Mutations in a minibinder against a PqqD family protein

The target was an HPr-rel-A system PqqD family protein from unclassified Methylococcaceae: MQYRTNGLATSVFWDRECVIYHHESGNTHLIADVPENLLQCCLSLIPYSEDDLLKLMQQFSEPSEQDFSAYINQLLAMLINKDLIEQLN

The starting design was this 71-residue minibinder: NNLYRELTFPPKSKKESQVEAVAVEVAKKFGVSRKDLKKFLGLVDAGKVDVEKINLDHEEFFKQFLKIVNQ

This is the structural model for those sequences.
């Protein structure tokens, strides 16, 4: 299963925060406490999989200490719910 | 144990939506700080910015933005 941004938003990033303007709804979202590299990847036009995100998180954290899969699934669900990313298939 | 924090500012008007859009674009283009953009958006949400008087041209907007967040 792959995902990518649907191109409907403009984003600006800082270390662990992002502000996103969604052009179609007019909503402005503030998202905090997410690693910048992870969120930038999620909002990329380049398609990615859940496994790609998992590998990215493992580069910066000890793989055995958290269930990164649950975190990634919640993040992806939130981004889909806000119409910021789409599933490809 | 929050995995992330989120806050959404739905627009109260079409002009407010345009002001928020330009604020994000200007923040990206001119390298505005996190603190200043959050302050500006909070002031817009609180109704403390007269959005009808905001110039949407990016350079003029940036000048107004700086005055507003530094007041």
């Amino acid at each position: 299963m792959q995902y990518r941004t649907n191109g409907l938003a403009t984003s600006v990033f800082w270390d662990r925060e992002c502000v996103i303007y969604h052009h179609e709804s007019g909503n402005t979202h503030l998202i905090a406490d997410v690693p910048e590299n992870l969120l930038q990847c999620c909002l990329s036009l380049i398609p990615y999989s859940e496994d790609d995100l998992l590998k990215l998180m493992q580069q910066f954290s000890e793989p055995s200490e958290q269930d990164f899969s649950a975190y990634i699934n919640q993040l992806l669900a939130m981004l889909i719910n806000k119409d910021l990313i789409e599933q490809l298939n | 144990n929050n995995l992330y924090r989120e806050l959404t500012f739905p627009p109260k008007s079409k002009k407010e939506s345009q002001v928020e859009a330009v604020a994000v674009e200007v923040a990206k283009k001119f390298g505005v700080s996190r603190k200043d953009l959050k302050k500006f958006l909070g002031l817009v949400d609180a109704g403390k910015v007269d959005v009808e008087k905001i110039n949407l041209d990016h350079e003029e907007f940036f000048k107004q933005f700086l005055k507003i967040v530094n007041q």

The site centred on the target's strands. A binder strand paired with the backbone of target Thr28, Leu30 and Ala32, while the binder's first and second helices covered target Trp14, Val19 and Tyr21. The binder's opening loop met a target helix around Tyr71 and Leu75. All the structures here, and every gain, loss or tie, were estimated by computation rather than measured.

The first trial put alanine in place of Phe9 and valine in place of Leu41, and the binder was predicted to hold the target far more loosely than the starting design, our initial baseline. In the binder's strand, Phe9 had packed against target Thr28 and paired with its backbone, while Leu41 reached the same threonine from the second helix. The variant could not be placed reliably on the target. Shrinking both side chains probably hollowed out the interface, although their effects could not be separated.

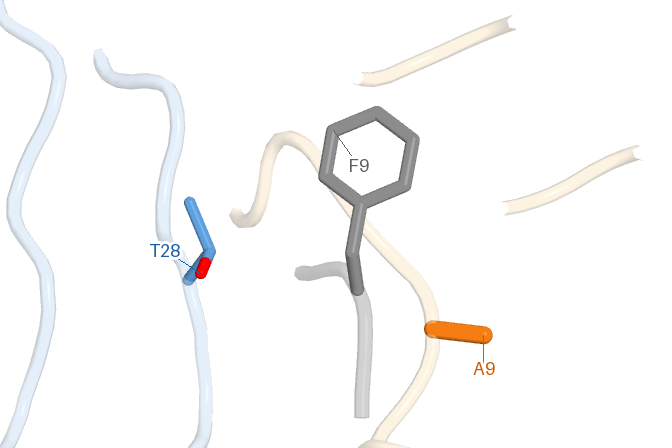
Alanine in place of binder Phe9, laid onto the earlier pose beside target Thr28, with the old side chain gray, the new one orange and target residues blue. In every panel, a dashed line is a polar contact in that particular model; the text counts only contacts that most of the models share.

With alanine in place of Leu3, the variant was predicted to bind better, and it became the baseline. This loop leucine had rested against target Tyr71 and hydrogen-bonded to it through the backbone. Alanine only grazed target Tyr71 and Asp33, and binder Leu41 slipped off target Thr28. These sparser contacts did not explain the gain.

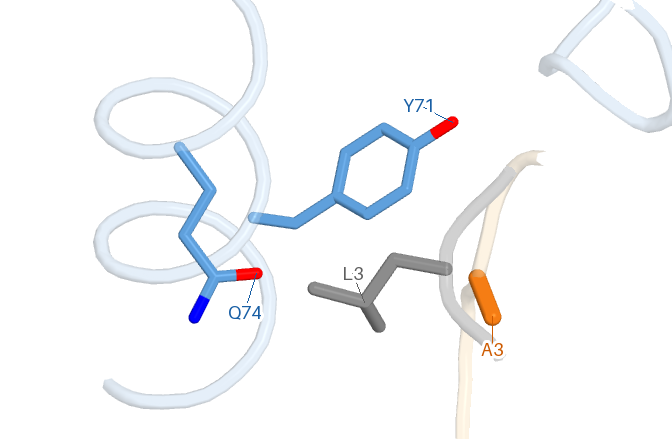
Alanine in place of binder Leu3, near target Tyr71 and Gln74.

Serine in place of Asn2, together with lysine in place of Arg34, left predicted binding about as it was, so the baseline stayed. The loop asparagine had touched target Tyr71, whereas serine found no lasting partner. In the second helix, lysine preserved arginine's packing against target Trp14 and Glu17 and its salt bridge to Glu17, as one long, positive side chain often can for another.

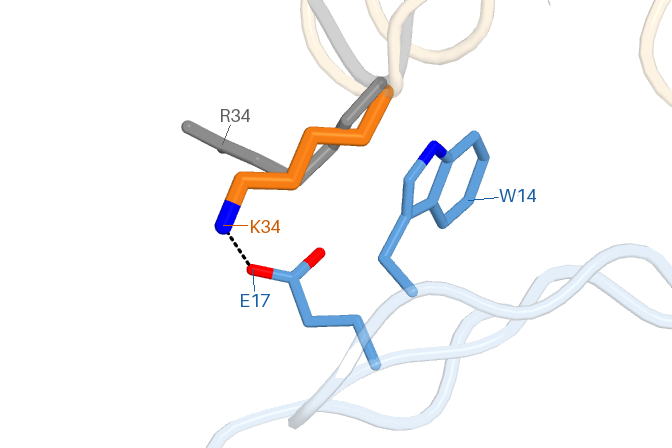
Lysine in place of binder Arg34, beside target Trp14 and Glu17.

The binder with leucine in place of Thr8 was a weaker predicted hit than the baseline and was set aside. Both side chains packed from the strand against target Asn27 and His29, but threonine also hydrogen-bonded to target His29 and Lys82. Leucine has no hydroxyl to offer these polar neighbours, which probably outweighed the contacts picked up elsewhere.

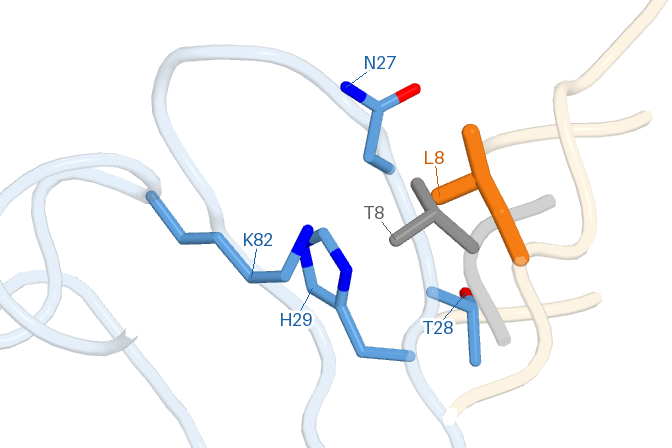
Leucine in place of binder Thr8, among target Asn27, Thr28, His29 and Lys82.

Introduced into the same strand, arginine in place of Leu7 was a predicted improvement and was carried forward. Either residue made the same backbone hydrogen bond with target Leu30. Elsewhere, binder Tyr4 gained contact with target Ile31, and binder Leu41 returned to target Thr28. Since arginine added no contact of its own, the benefit may have been indirect.

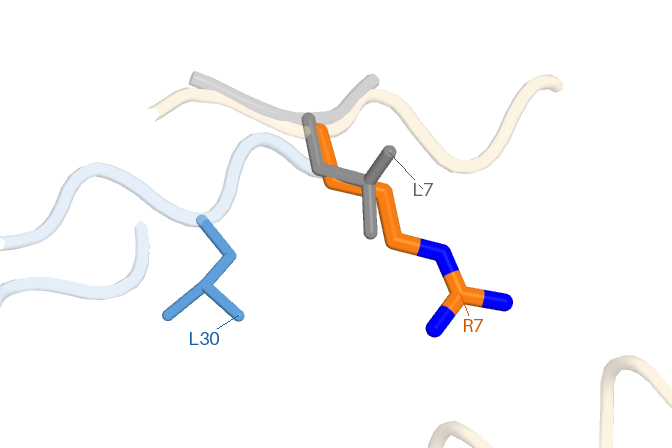
Arginine in place of binder Leu7, beside target Leu30.

Next came serine in place of Thr8 with histidine in place of Pro11, and computed binding worsened sharply, so neither was kept. Serine retained the hydrogen bonds to target His29 and Lys82 but lost threonine's packing against Asn27 and His29. In the following loop, histidine still touched target Gly26 and added a hydrogen bond to the backbone of target Ser25. The missing methyl group, the loss of proline's rigidity, or both could have been responsible.

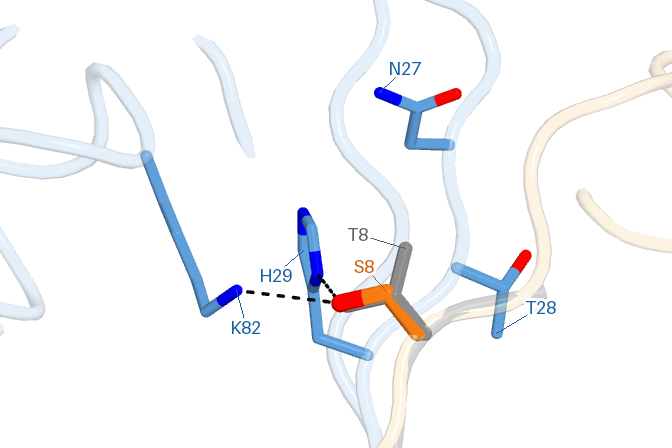
Serine in place of binder Thr8, among target Asn27, Thr28, His29 and Lys82.

As for lysine in place of Gln18, that binder was predicted to bind much like the baseline, which remained in place. Neither side chain made a persistent target contact from this spot on the first helix, so the added charge presumably had little to act on.

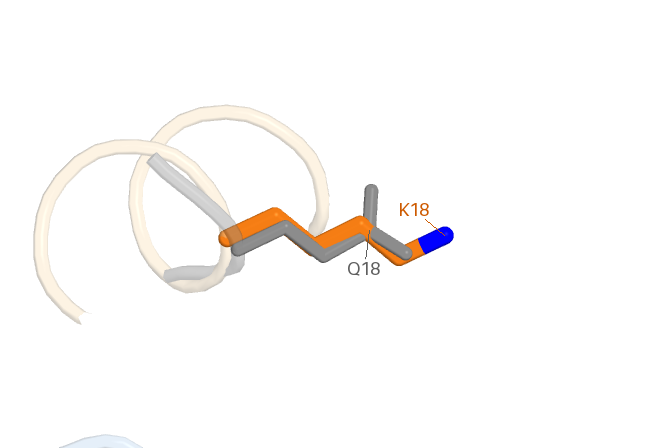
Lysine in place of binder Gln18, with no target residue close enough to draw.

The variant with glutamate in place of Arg34 was predicted to bind better and became the new baseline. Glutamate still packed against target Trp14 and Glu17, but the salt bridge to Glu17 gave way to a close approach of negative charges. That would ordinarily be unfavourable, and the contacts offered no reason for the improvement.

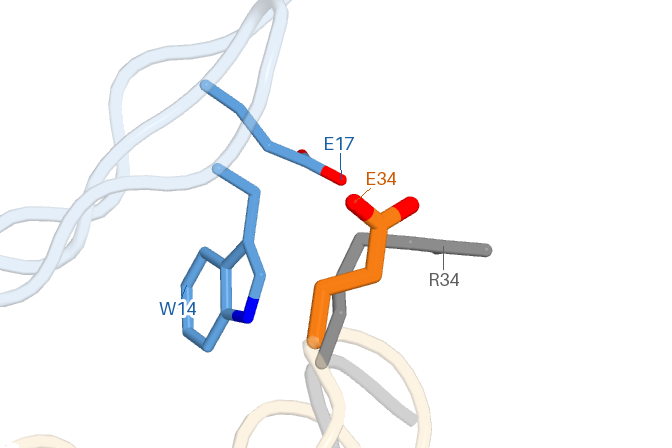
Glutamate in place of binder Arg34, beside target Trp14 and Glu17.

Glutamate in place of Ala21 left modelled binding essentially unchanged and was not adopted. From the first helix, alanine had touched the target's Tyr21. Glutamate kept that contact and reached on to target His23, packing against it and forming a hydrogen bond. The cost of drawing a charged group out of water may have cancelled the benefit.

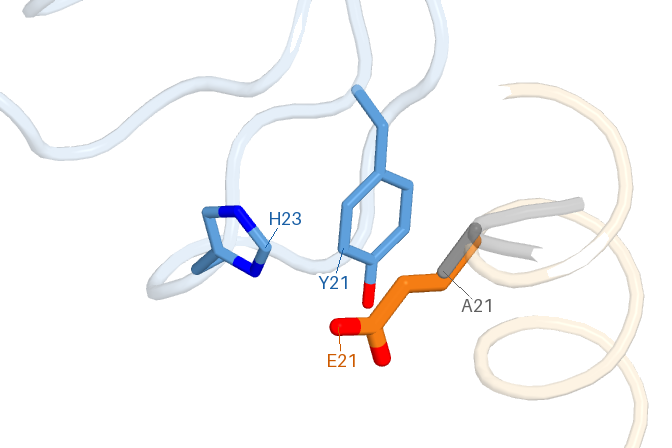
Glutamate in place of binder Ala21, near target Tyr21 and His23.

With glutamine in place of Leu37, the binder was a far weaker predicted hit, and the mutation was dropped. Leucine had extended from the second helix onto target Trp14 and Val19, whereas the variant had no dependable binding position. Glutamine is similar in size but ends in a polar amide, probably a poor match for that hydrophobic patch.

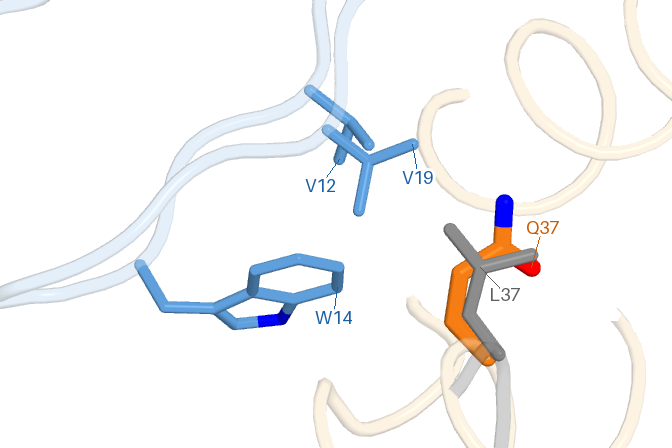
Glutamine in place of binder Leu37, laid onto the earlier pose near target Val12, Trp14 and Val19.

Tyrosine in place of Val24 was a large setback for predicted binding, and the baseline stood. Valine, in the first helix, had nestled against target Thr10, Ser11 and Tyr21, and tyrosine exchanged the Ser11 contact for target Val12. Around it, binder Glu20 lost its hydrogen bond to target Thr28, binder Lys28 left target Val12, and the backbone of binder Val32 lost its hydrogen bond to target Trp14. Such widespread losses suggested that the bulky ring had pushed the helix out of its seat.

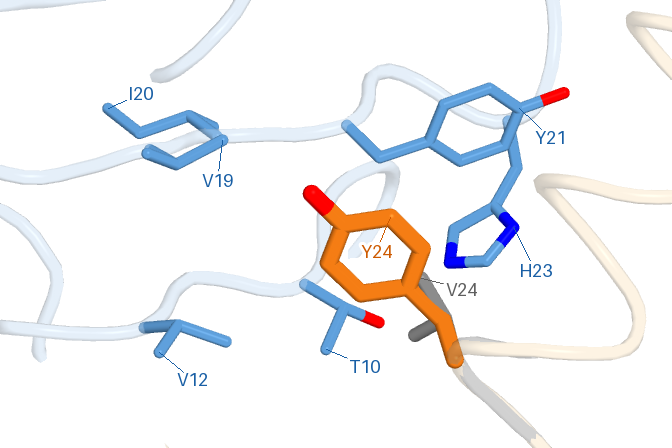
Tyrosine in place of binder Val24, with the old binder laid onto the new pose, near target Thr10, Val12, Val19 and Tyr21.

When the mutation was leucine in place of Glu6, computed binding held about level, and glutamate stayed. This strand position traded a salt bridge with target Lys82 for packing against target Met78, while binder Thr8 lost its hydrogen bond to that lysine. Hydrophobic contact seemed to make up for the polar interactions surrendered.

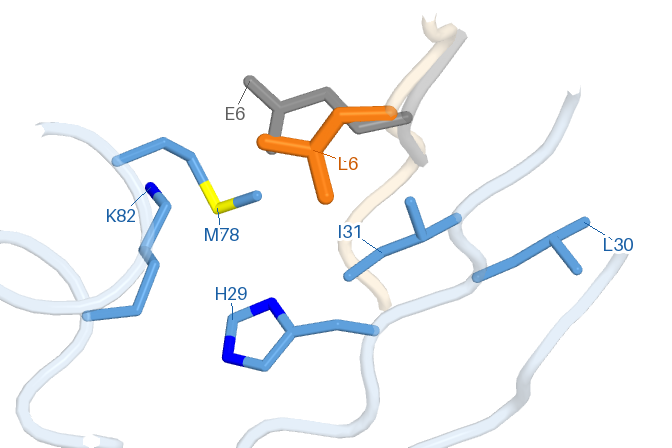
Leucine in place of binder Glu6, near target His29, Ile31, Met78 and Lys82.

Given proline in place of Arg5, the binder was expected to hold the target more loosely, and the change was discarded. Proline kept a backbone hydrogen bond with target Ala32 and touched both Ala32 and Asp33, but arginine's salt bridge to Asp33 disappeared. Binder Asn2 also left target Tyr71. Proline restricts the backbone and lacks an amide hydrogen, so it may have sat awkwardly at the start of the strand.

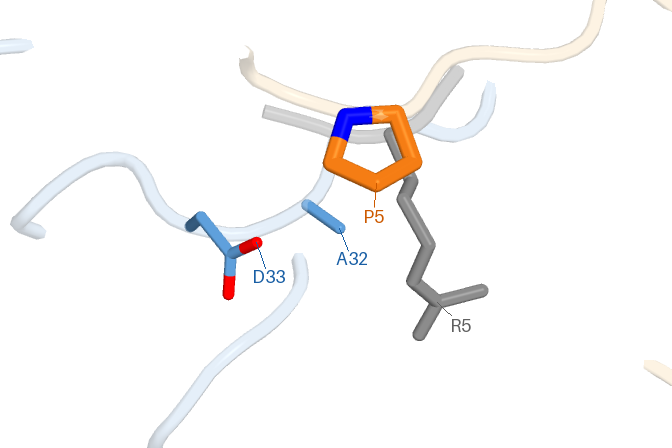
Proline in place of binder Arg5, beside target Ala32 and Asp33.

The variant with valine in place of Leu37 was predicted to bind far worse, so leucine remained. Valine still touched target Trp14 but no longer reached target Val19. Taken with the glutamine trial, this suggested that the position needed length as well as hydrophobic character. Valine's lower preference for helices may have added to the cost.

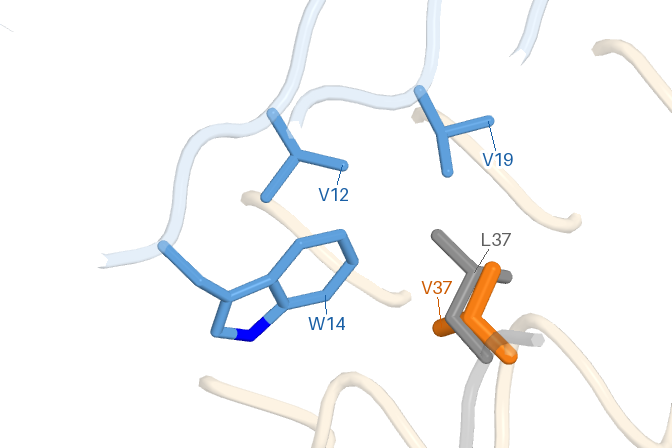
Valine in place of binder Leu37, near target Val12, Trp14 and Val19.

Tyrosine in place of Glu20, along with arginine in place of Ala21, strengthened predicted binding, and both entered the baseline. Tyrosine gave up glutamate's hydrogen bond to target Thr28, but kept the packing there and added contact with target Tyr21. Arginine maintained alanine's contact with that same target tyrosine and extended to target His23. Broader coverage by the first helix was a plausible explanation, though neither mutation could be credited alone, and reaching His23 had not been enough for glutamate earlier.

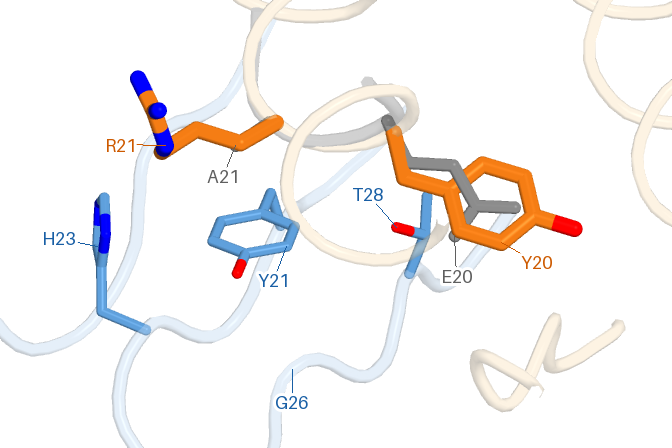
Tyrosine in place of binder Glu20 and arginine in place of binder Ala21, near target Tyr21, His23, Gly26 and Thr28.

The binder with tyrosine in place of Leu37 was predicted to be a comparable hit to the baseline and did not replace it. Like leucine, tyrosine spanned target Trp14 and Val19. Some surrounding contacts shifted, with binder Leu41 leaving target Val19, for example, but the ring apparently supplied enough reach and nonpolar surface for this patch.

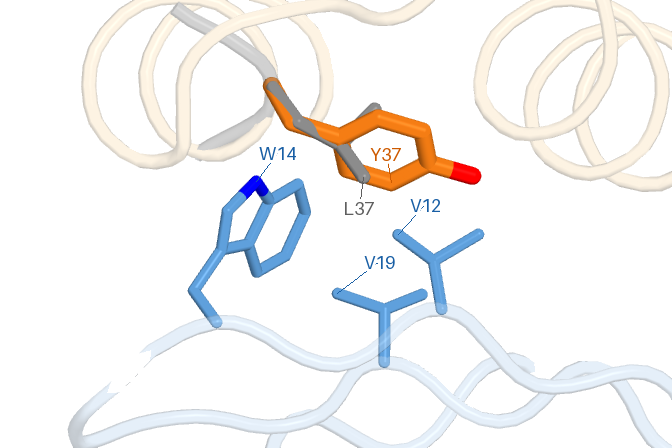
Tyrosine in place of binder Leu37, near target Val12, Trp14 and Val19.

Introduced into the strand, isoleucine in place of Arg5 was a neutral change for modelled binding, and arginine was retained. Isoleucine preserved the backbone pairing with target Ala32 and lay against Ala32 and Asp33, without the salt bridge to Asp33. That bridge therefore looked replaceable, making backbone geometry the likelier source of proline's earlier setback.

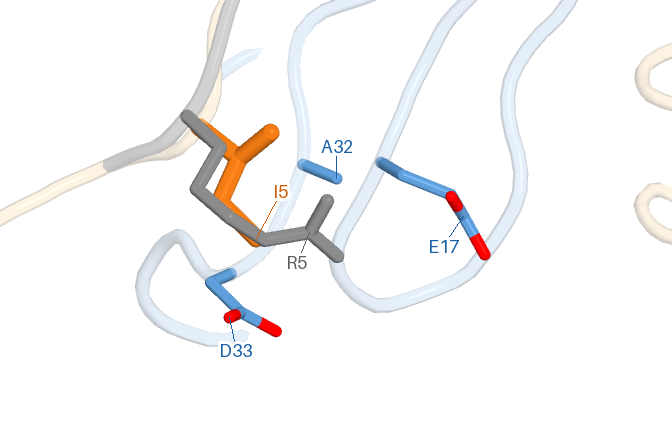
Isoleucine in place of binder Arg5, near target Glu17, Ala32 and Asp33.

With methionine in place of both Tyr4 and Lys38, predicted binding worsened, and the baseline was unchanged. In the opening loop, methionine kept tyrosine's contacts with target Tyr71, Gln74 and Leu75, but exchanged target Met78 for Val34. In the second helix, methionine still touched target Leu30 but could not reproduce lysine's salt bridge to target Glu17, which paired with binder Arg5 instead. Losing the ring, the charge or both could have accounted for the decline.

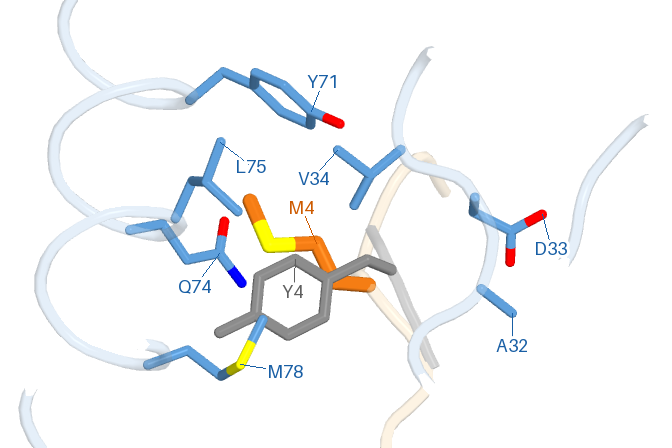
Methionine in place of binder Tyr4, near target Val34, Tyr71, Gln74, Leu75 and Met78.

The best design overall thus carried Ala3, Arg7, Tyr20, Arg21 and Glu34. Its interface was modelled with confidence, and it was predicted to bind far better than the starting design.

Its sequence was: NNAYRERTFPPKSKKESQVYRVAVEVAKKFGVSEKDLKKFLGLVDAGKVDVEKINLDHEEFFKQFLKIVNQ

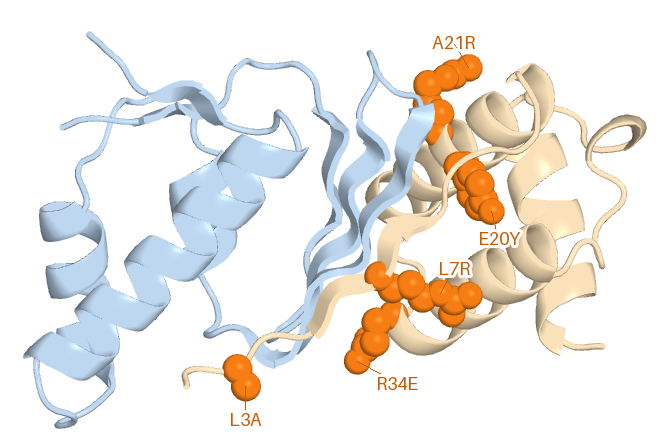
The whole final complex, with the target pale blue, the binder pale orange and the side chains that differ from the start shown as orange spheres.

So what did this target want? The predictions favoured a binder strand paired along target Thr28 to Ala32, with threonine at binder position 8 providing both packing and hydrogen bonds. On the binder's helices, they favoured a compact valine at 24, the large tyrosine and arginine together at 20 and 21, and a mostly nonpolar side chain at 37, leucine or tyrosine, able to span target Trp14 and Val19. Binder Ala3, Arg7 and Glu34 were also preferred, for reasons the contacts left unclear. Binder Phe9, Leu41, Pro11, Tyr4 and Lys38 looked worth keeping, though each was changed only alongside another residue, while the salt bridges at positions 5 and 6 could be traded for packing. What the predictions argued against in the binder was proline at 5, leucine at 8, a bulky ring at 24, a short or amide-bearing side chain at 37, and shrinking 9 and 41 together.